# Fitting a minibinder to an FMN-binding protein

Our target is a pyridoxamine 5'-phosphate oxidase-related FMN-binding protein from Actinomycetota.

Here is its sequence: MARRIATNTAVDREGLLEFLRSEKRAVLTTYRKDGGLQMSPVVYGVDDRGRVLVSTYPSRAKAANIRRRPQVSLCILGADFDDAWVQINGLATVIDLPDSVEVLVEYFRAVGGEHPNWQEYREAMVTQGKSVIVVEIESWGPIATGGFPATLAQE

We start from this 69-residue minibinder: MEMTEAEKAYEEMKELKEEVKEGKFGSVEEAKKELYDLFIIVLSSEDDELLAFRGLDLFQQVKKLLEKQ

Predicted starting complex, target first:
Amino acid sequence: MARRIATNTAVDREGLLEFLRSEKRAVLTTYRKDGGLQMSPVVYGVDDRGRVLVSTYPSRAKAANIRRRPQVSLCILGADFDDAWVQINGLATVIDLPDSVEVLVEYFRAVGGEHPNWQEYREAMVTQGKSVIVVEIESWGPIATGGFPATLAQE
Amino acid sequence: MEMTEAEKAYEEMKELKEEVKEGKFGSVEEAKKELYDLFIIVLSSEDDELLAFRGLDLFQQVKKLLEKQ
């Protein structure tokens, strides 16, 4: 097989959102109270306005961190570790019940598609006590793939 | 050690996958509802975020199988 060449592709917002909507996995980075980083895997969705959505519980570290300091980063991943990735940065808000319910509907639509019974979904979110993180994207890096530098692949 | 609710739901999704492959389910609508109910539970497993990743993969597999019905 031909050697895979490492790539970096700068994209505008439209290109970024196209990529983000094609993926669902990320590592979310938030700031701990002591200033250190907390990183955790998340399943995210993208709403029609281009906001990144992550469901959570109000007591989780990521939620507490965001309430204290809203700057976040996400490393967007593909299903395979070798897939393309991108880092995004933004400002996050935690929305709690009851206001979270309609945002969680949009989260699930983005991740799983149309639920066969949205009223049952809404009731489940209330029963589970779910909150939602909403990230407004401020900046991003190139879409990147791993591989050989171009000089080695041209040998 | 006791399985979490999310782990139980994940195992049920695996069983549902096999039932769908074998045609041992009621209607497509009923199987889809069961799939989505289970996925909501698995997706809520923030204490085991890797389970949510595996659950997403499994969810998409079963959804695809049901769409072929």

The site on the target has a hydrophobic middle, where Pro41, Val42 and Val43 on a strand meet the helical residues Tyr107, Phe108, Val111 and Tyr121. Around it lie a loop from Gly113 to Asn117 and several charges, including Lys24, Arg25, Arg60 and Glu120. The binder faces all this with its second and third helices and the loop between them.

Every structure and binding outcome here is computed, and none is measured in the lab. Each variant is built on the running best, and replacements always refer to the binder.

## 1. Asp37Ser

We begin on the second helix, where Asp37 sits near a like charge, the target's Glu120. Once Asp37Ser is in the sequence, predicted affinity is about the same. Serine hydrogen-bonds to Glu120, but the binder's Lys33 loses its salt bridge to that residue, so the effects may cancel. We keep the starting design.

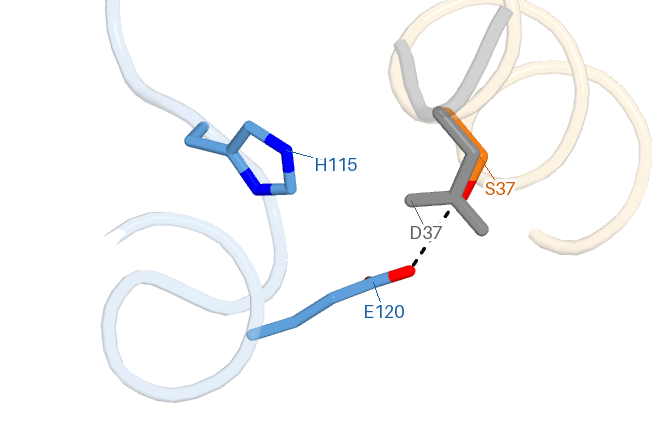
Asp37Ser beside His115 and Glu120, with the old side chain gray, the new one orange and target residues blue. Here and below, any dashes link polar atoms that lie close in one sampled model; the discussion ignores those that don't recur across predictions.

## 2. Tyr36Lys + Phe39Met + Ser44Glu + Glu46Asp

On the second helix, Tyr36 and Phe39 lie against target Phe108, and Ser44 hydrogen-bonds to target Tyr57 and Gln128. In the loop, Glu46 pairs with target Arg60. Once these replacements are introduced, the modelled interaction weakens sharply, and we discard them. The binder cannot be placed reliably; losing two rings from the hydrophobic patch is one possible cause.

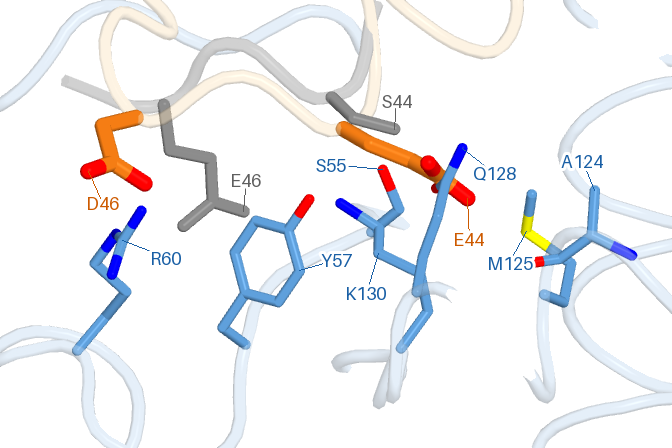
Ser44Glu + Glu46Asp, laid onto the earlier design's pose, near target Tyr57, Arg60 and Gln128.

## 3. Lys33Ala + Asp37Ser + Asp47Leu + Phe59Trp

Lys33 and Asp37 face target Glu120, the loop's Asp47 pairs with target Arg60, and Phe59 on the third helix rests on target Gly112. Given these replacements, predicted binding drops, and we move on without them. The new arrangement is uncertain, though alanine and leucine cannot make the two original salt bridges.

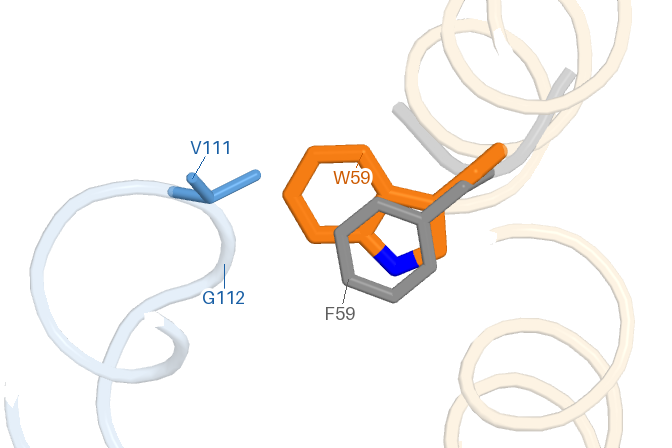
Phe59Trp beside target Val111 and Gly112.

## 4. Phe39Leu + Ile40Ser + Ser44Asn + Glu46Asn

Let's talk about Phe39 and Ile40, which both touch target Phe108, and Ser44 and Glu46, which reach target Tyr57. Replacing all four hurts predicted binding, so the starting design stays. We have no dependable contacts to read, but a polar serine may be a poor match for the aromatic surroundings of position 40.

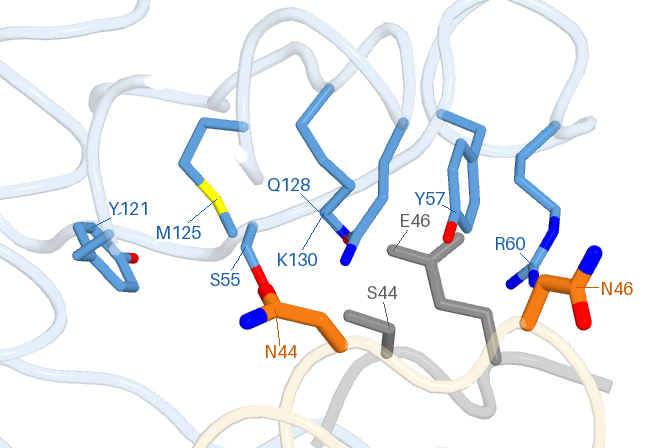
Ser44Asn + Glu46Asn near target Tyr57, Arg60 and Gln128.

## 5. Tyr36Phe

Tyr36 nestles against the target's Phe108, His115 and Pro116 and hydrogen-bonds to its Gly112 backbone. Following Tyr36Phe, the complex is predicted to be more stable, giving us a new running best. The ring keeps all three neighbors and loses the bond, while the binder's Leu43 gains a backbone hydrogen bond to target Lys130. Perhaps burying the hydroxyl costs more than its bond repays.

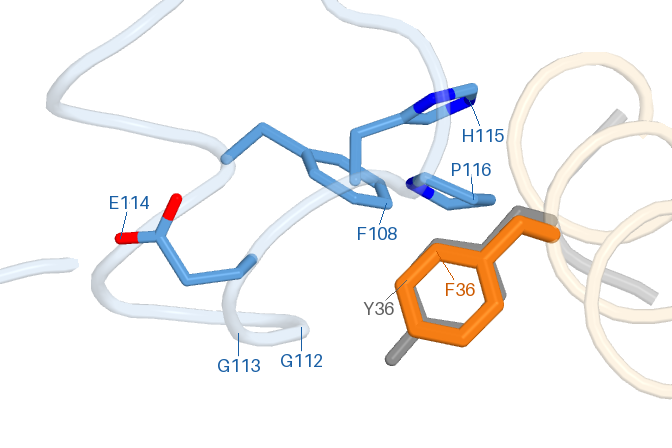
Tyr36Phe among target Phe108, Gly112, His115 and Pro116.

## 6. Lys33Trp + Leu50Phe + Asp57Tyr + Phe59Val

Lys33 and Asp57 form salt bridges with target Glu120 and Arg25, while Leu50 and Phe59 touch target Pro41 and Gly112. Introduced together, these replacements are a large setback for predicted binding, and we drop them. No trustworthy pose emerges. Three bulky new rings might crowd the interface, and two charges disappear as well.

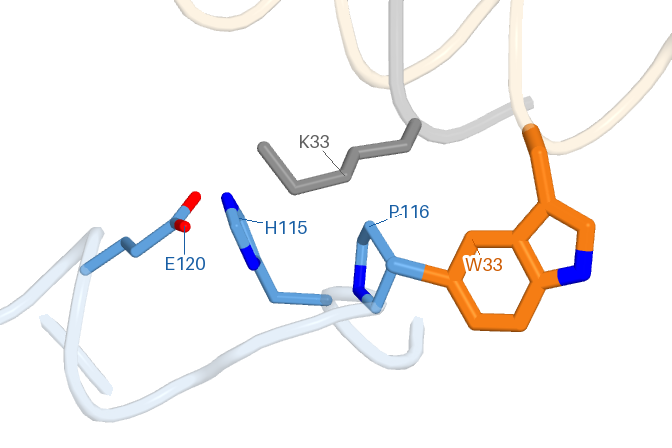
Lys33Trp near target His115, Pro116 and Glu120.

## 7. Ile40Val

Ile40, on the second helix, contacts target Phe108, His115 and Tyr121. Once Ile40Val is in the sequence, predicted affinity is much higher, and this becomes the running best. Valine keeps Phe108 and Tyr121 but no longer reaches His115. Those contacts alone don't explain the gain; possibly a side chain one carbon smaller lets the helix settle more comfortably.

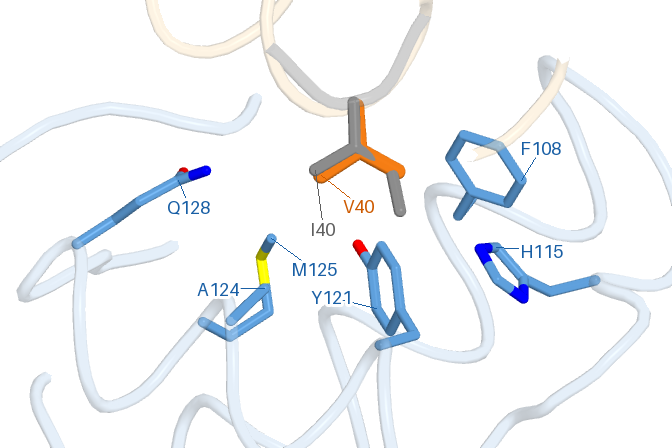
Ile40Val among target Phe108, His115 and Tyr121.

## 8. Glu49Pro

Early in the third helix, Glu49 touches target Pro41 and pairs with target Lys62. Once Glu49Pro is introduced, the modelled interaction persists essentially unaltered, so we don't adopt it. Proline keeps the Pro41 contact, although the binder's Leu50 loses its own. The salt bridge seems dispensable, and proline is often tolerated near the start of a helix.

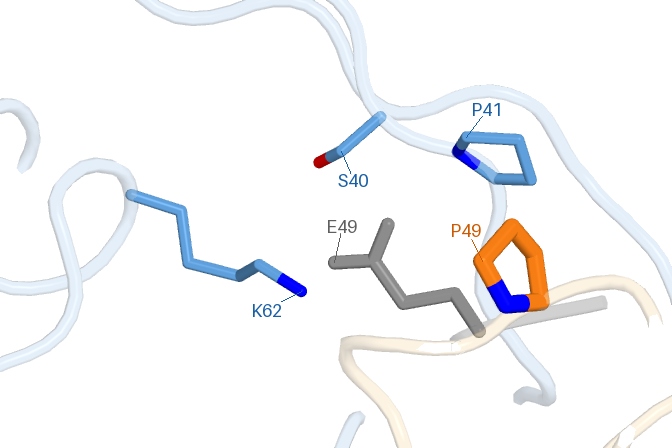
Glu49Pro beside target Ser40, Pro41 and Lys62.

## 9. Glu46Asp + Glu49Asp + Phe53Met + Phe59Leu

Glu46 touches target Tyr57, Glu49 reaches target Pro41 and Lys62, Phe53 spans target Arg25 and Pro41 through Val43, and Phe59 meets target Gly112. Given these replacements, computed binding drops steeply, and we leave them behind.

Asp46 pairs with target Arg60 and Leu59 retains its partner, but Asp49 has no stable contact and Met53 loses target Arg25 and Val43. Thinner packing may outweigh the new polar contacts, though we can't single out one replacement.

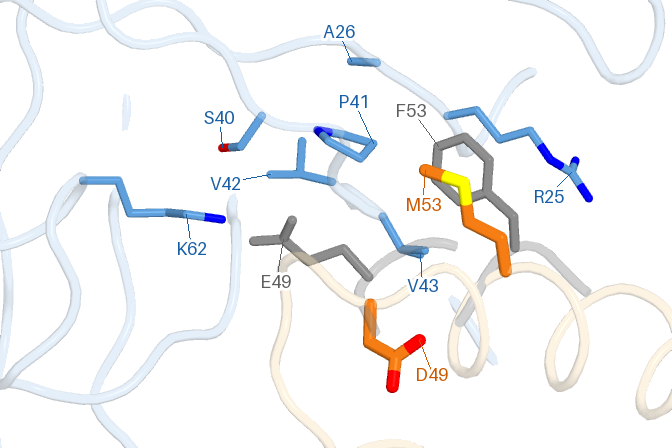
Glu49Asp + Phe53Met near target Arg25, Pro41, Val43 and Lys62.

## 10. Asp37Ser

Let's talk about Asp37Ser again, now alongside Phe36 and Val40, with the aspartate still close to target Glu120. It makes little difference to predicted binding, and the running best stands. As before, serine bonds to Glu120 while the binder's Lys33 loses its salt bridge, which looks like an even trade.

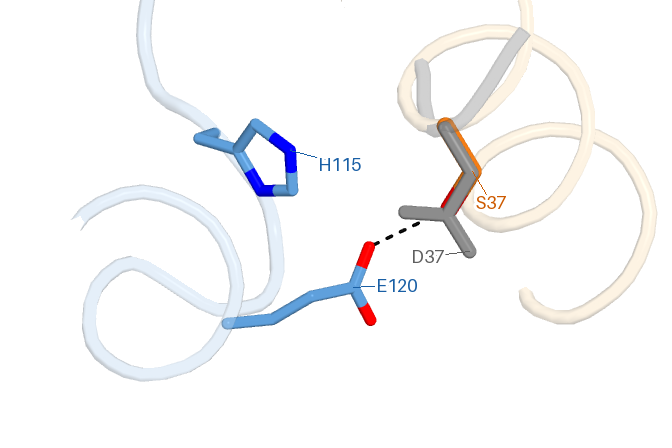
Asp37Ser next to target His115 and Glu120.

## 11. Lys33Asp

Now we reverse the charge of Lys33, which leans on target Pro116 and pairs with target Glu120. Following Lys33Asp, the modelled complex is about equally stable, and we keep lysine. Aspartate only grazes Pro116, suggesting that the lost salt bridge contributes little overall.

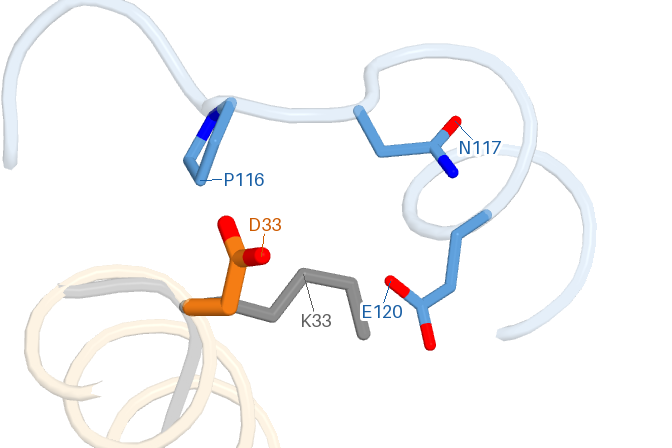
Lys33Asp near target Pro116, Asn117 and Glu120.

## 12. Phe53Val

On the third helix, Phe53 covers target Pro41 through Val43 and meets target Arg25 through packing and a backbone hydrogen bond. Introduced alone, Phe53Val is roughly neutral for predicted binding and isn't carried forward. Valine touches only Arg25, but the binder's Leu56 picks up target Val43, which may compensate for the missing ring.

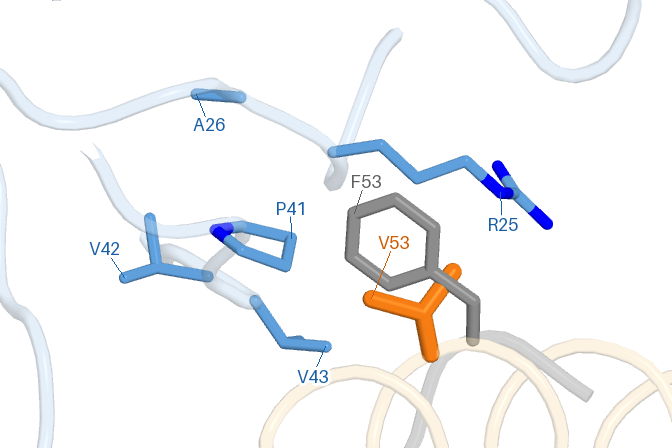
Phe53Val beside target Arg25, Pro41, Val42 and Val43.

## 13. Lys33Ala + Val40Ala + Asp57Phe + Gln60Ile

Lys33 and Asp57 pair with target Glu120 and Arg25, Val40 sits against target Phe108 and Tyr121, and Gln60 brushes target Lys24. Once these replacements are in the sequence, expected affinity is far lower, so we set them aside. The binder's placement is unclear. Alanine may be too small at position 40, or Arg25 may need its acidic partner.

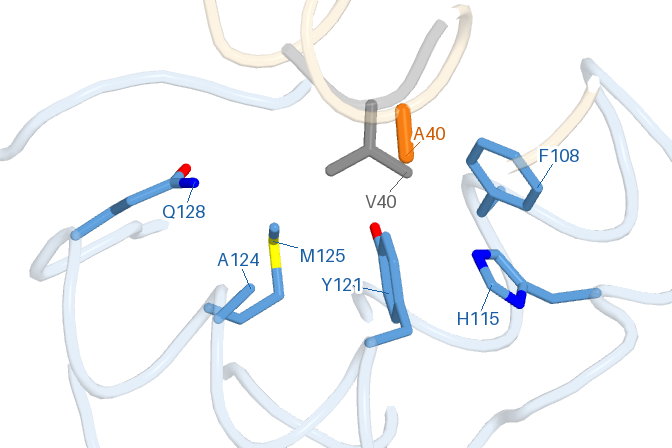
Val40Ala among target Phe108, His115 and Tyr121.

## 14. Glu49Ala

We return to Glu49 and its target partners, Pro41 and Lys62. Once Glu49Ala is introduced, the predicted interaction remains much as it is, and the running best is unchanged. Like proline, alanine touches Pro41 and gives up the salt bridge, again suggesting that this charge is optional.

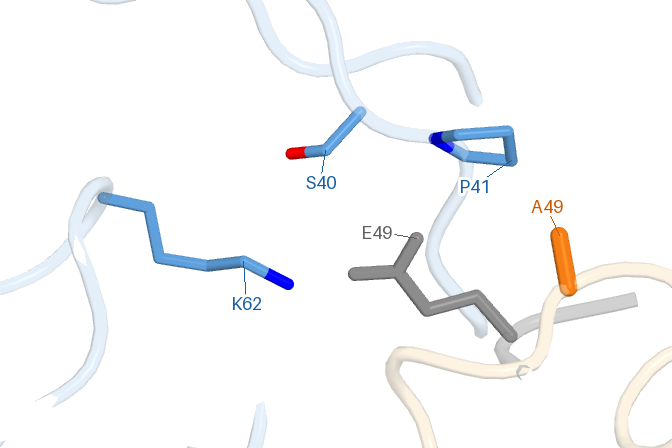
Glu49Ala beside target Ser40, Pro41 and Lys62.

## 15. Lys33Gln + Asp37Ser + Glu49Pro + Gln60Glu

Lys33 and Asp37 present opposite charges to target Glu120, Glu49 meets target Pro41 and Lys62, and Gln60 on the third helix just reaches target Lys24. Given these replacements, predicted binding rises, and we carry all four forward.

Gln33 and Ser37 now both hydrogen-bond to target Glu120, Pro49 rests on target Pro41, and Glu60 forms a salt bridge with target Lys24. The binder's Leu43 also gains contact with target Val43 and Tyr107. Asp37Ser and Glu49Pro are each neutral alone, so the gain may come from the other two or from the combination.

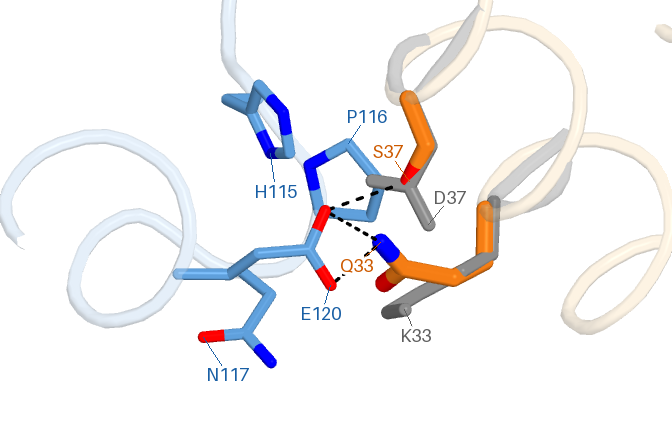
Lys33Gln + Asp37Ser near target His115, Pro116 and Glu120.

## 16. Ser37Gly + Leu43Gln + Leu56Glu + Lys63His

Let's talk about a set spanning both helices. Ser37 bonds to target Glu120, Leu43 contacts target Val43, Tyr107 and Phe108, Leu56 lies along target Lys24 and Arg25, and Lys63 bonds to the target's Gly112 backbone. Replacing them badly hurts predicted binding, and we keep none. Without a reliable structure, we can only suspect that making both leucines polar undermines the hydrophobic packing.

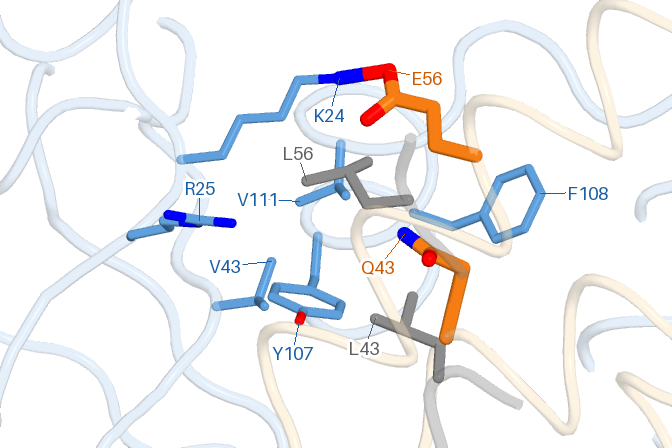
Leu43Gln + Leu56Glu near target Lys24, Arg25, Val43, Tyr107 and Phe108.

## 17. Phe36Trp

Phe36 sits among target Phe108, His115 and Pro116. Following Phe36Trp, the complex is predicted to be far less stable, so phenylalanine stays. Tryptophan keeps those neighbors and bonds to the target's Gly112 backbone, while the binder's Lys63 loses its bond there and Glu46 loses its packing against target Arg60. The larger ring may displace the binder, although the contacts hardly explain so large a loss.

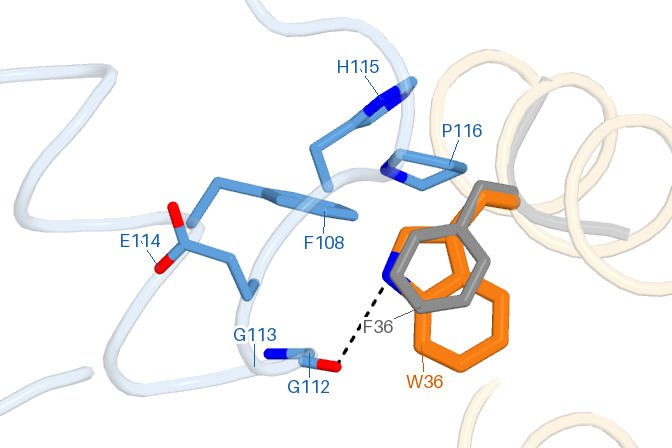
Phe36Trp among target Phe108, Gly112, His115 and Pro116.

## 18. Phe36Tyr + Ser45Thr + Leu50Met + Glu60Leu

Phe36 has those same three neighbors, the loop's Ser45 has no regular partner, Leu50 touches target Pro41, and Glu60 pairs with target Lys24. Introduced together, these replacements are about neutral for predicted binding, and the running best holds.

Tyr36 restores the bond to target Gly112, Leu60 lies against target Lys24, and neither Thr45 nor Met50 makes lasting contact. The binder's Glu46 gains a salt bridge with target Lys62, so gains elsewhere could be masking a cost from tyrosine.

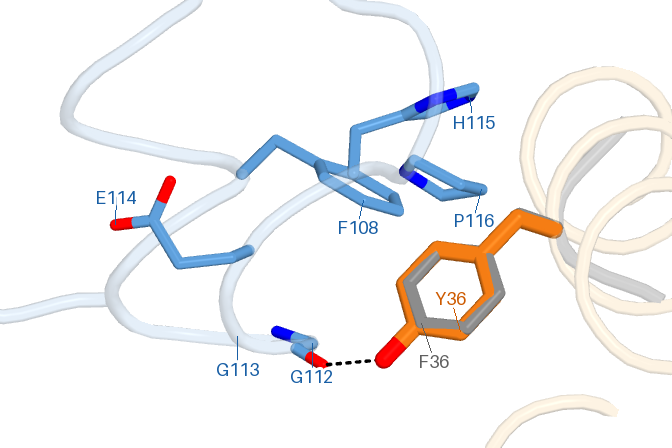
Phe36Tyr among target Phe108, Gly112, His115 and Pro116.

## 19. Leu56Gln

Leu56, on the third helix, lies against target Lys24 and Arg25. Once Leu56Gln is in the sequence, predicted affinity is lower, and we retain leucine. Glutamine keeps Lys24 and bonds to the target's Val111 backbone, but it loses Arg25, and the binder's Leu43 loses target Val43 and Tyr107. The new bond probably cannot repay the lost nonpolar contact.

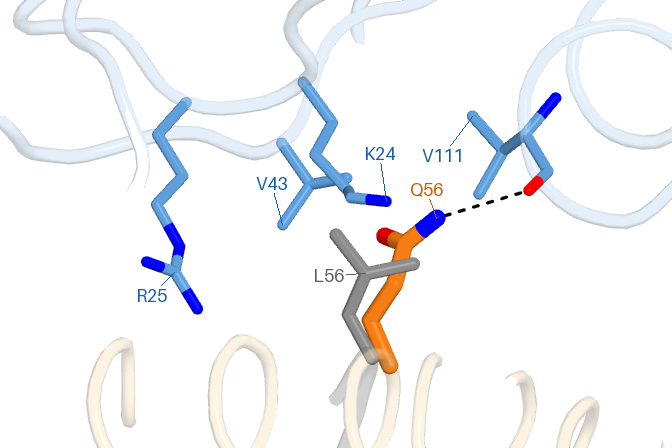
Leu56Gln near target Lys24, Arg25, Val43 and Val111.

## What this target wants from a binder

Our best design is variant 15, which carries Lys33Gln + Tyr36Phe + Asp37Ser + Ile40Val + Glu49Pro + Gln60Glu. It is predicted to bind far better than the starting design, with a confidently modelled interface.

Here is its sequence: MEMTEAEKAYEEMKELKEEVKEGKFGSVEEAKQELFSLFVIVLSSEDDPLLAFRGLDLFEQVKKLLEKQ

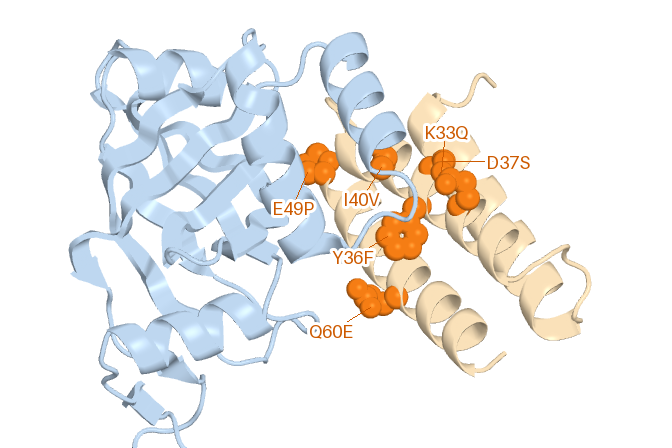
The whole final complex, with the target pale blue, the binder pale orange and side chains that differ from the start as orange spheres.

The predictions favor a closely fitted hydrophobic face around target Phe108, made by the binder's Phe36, Phe39, Val40 and Leu43. The clearest preferences come from single replacements: phenylalanine over tyrosine or tryptophan at position 36, valine over isoleucine at 40 and, on the neighboring helix, leucine over glutamine at 56.

Around that core, they favor neutral hydrogen-bonding side chains at binder positions 33 and 37, facing target Glu120, and acids at 57 and 60, facing target Arg25 and Lys24, although this evidence comes from grouped replacements. Binder position 49 tolerates proline or alanine, and 53 tolerates valine.

What should we avoid? The predictions argue against an oversized ring at binder position 36, against polar residues on the hydrophobic face, and against giving up good packing for an extra hydrogen bond.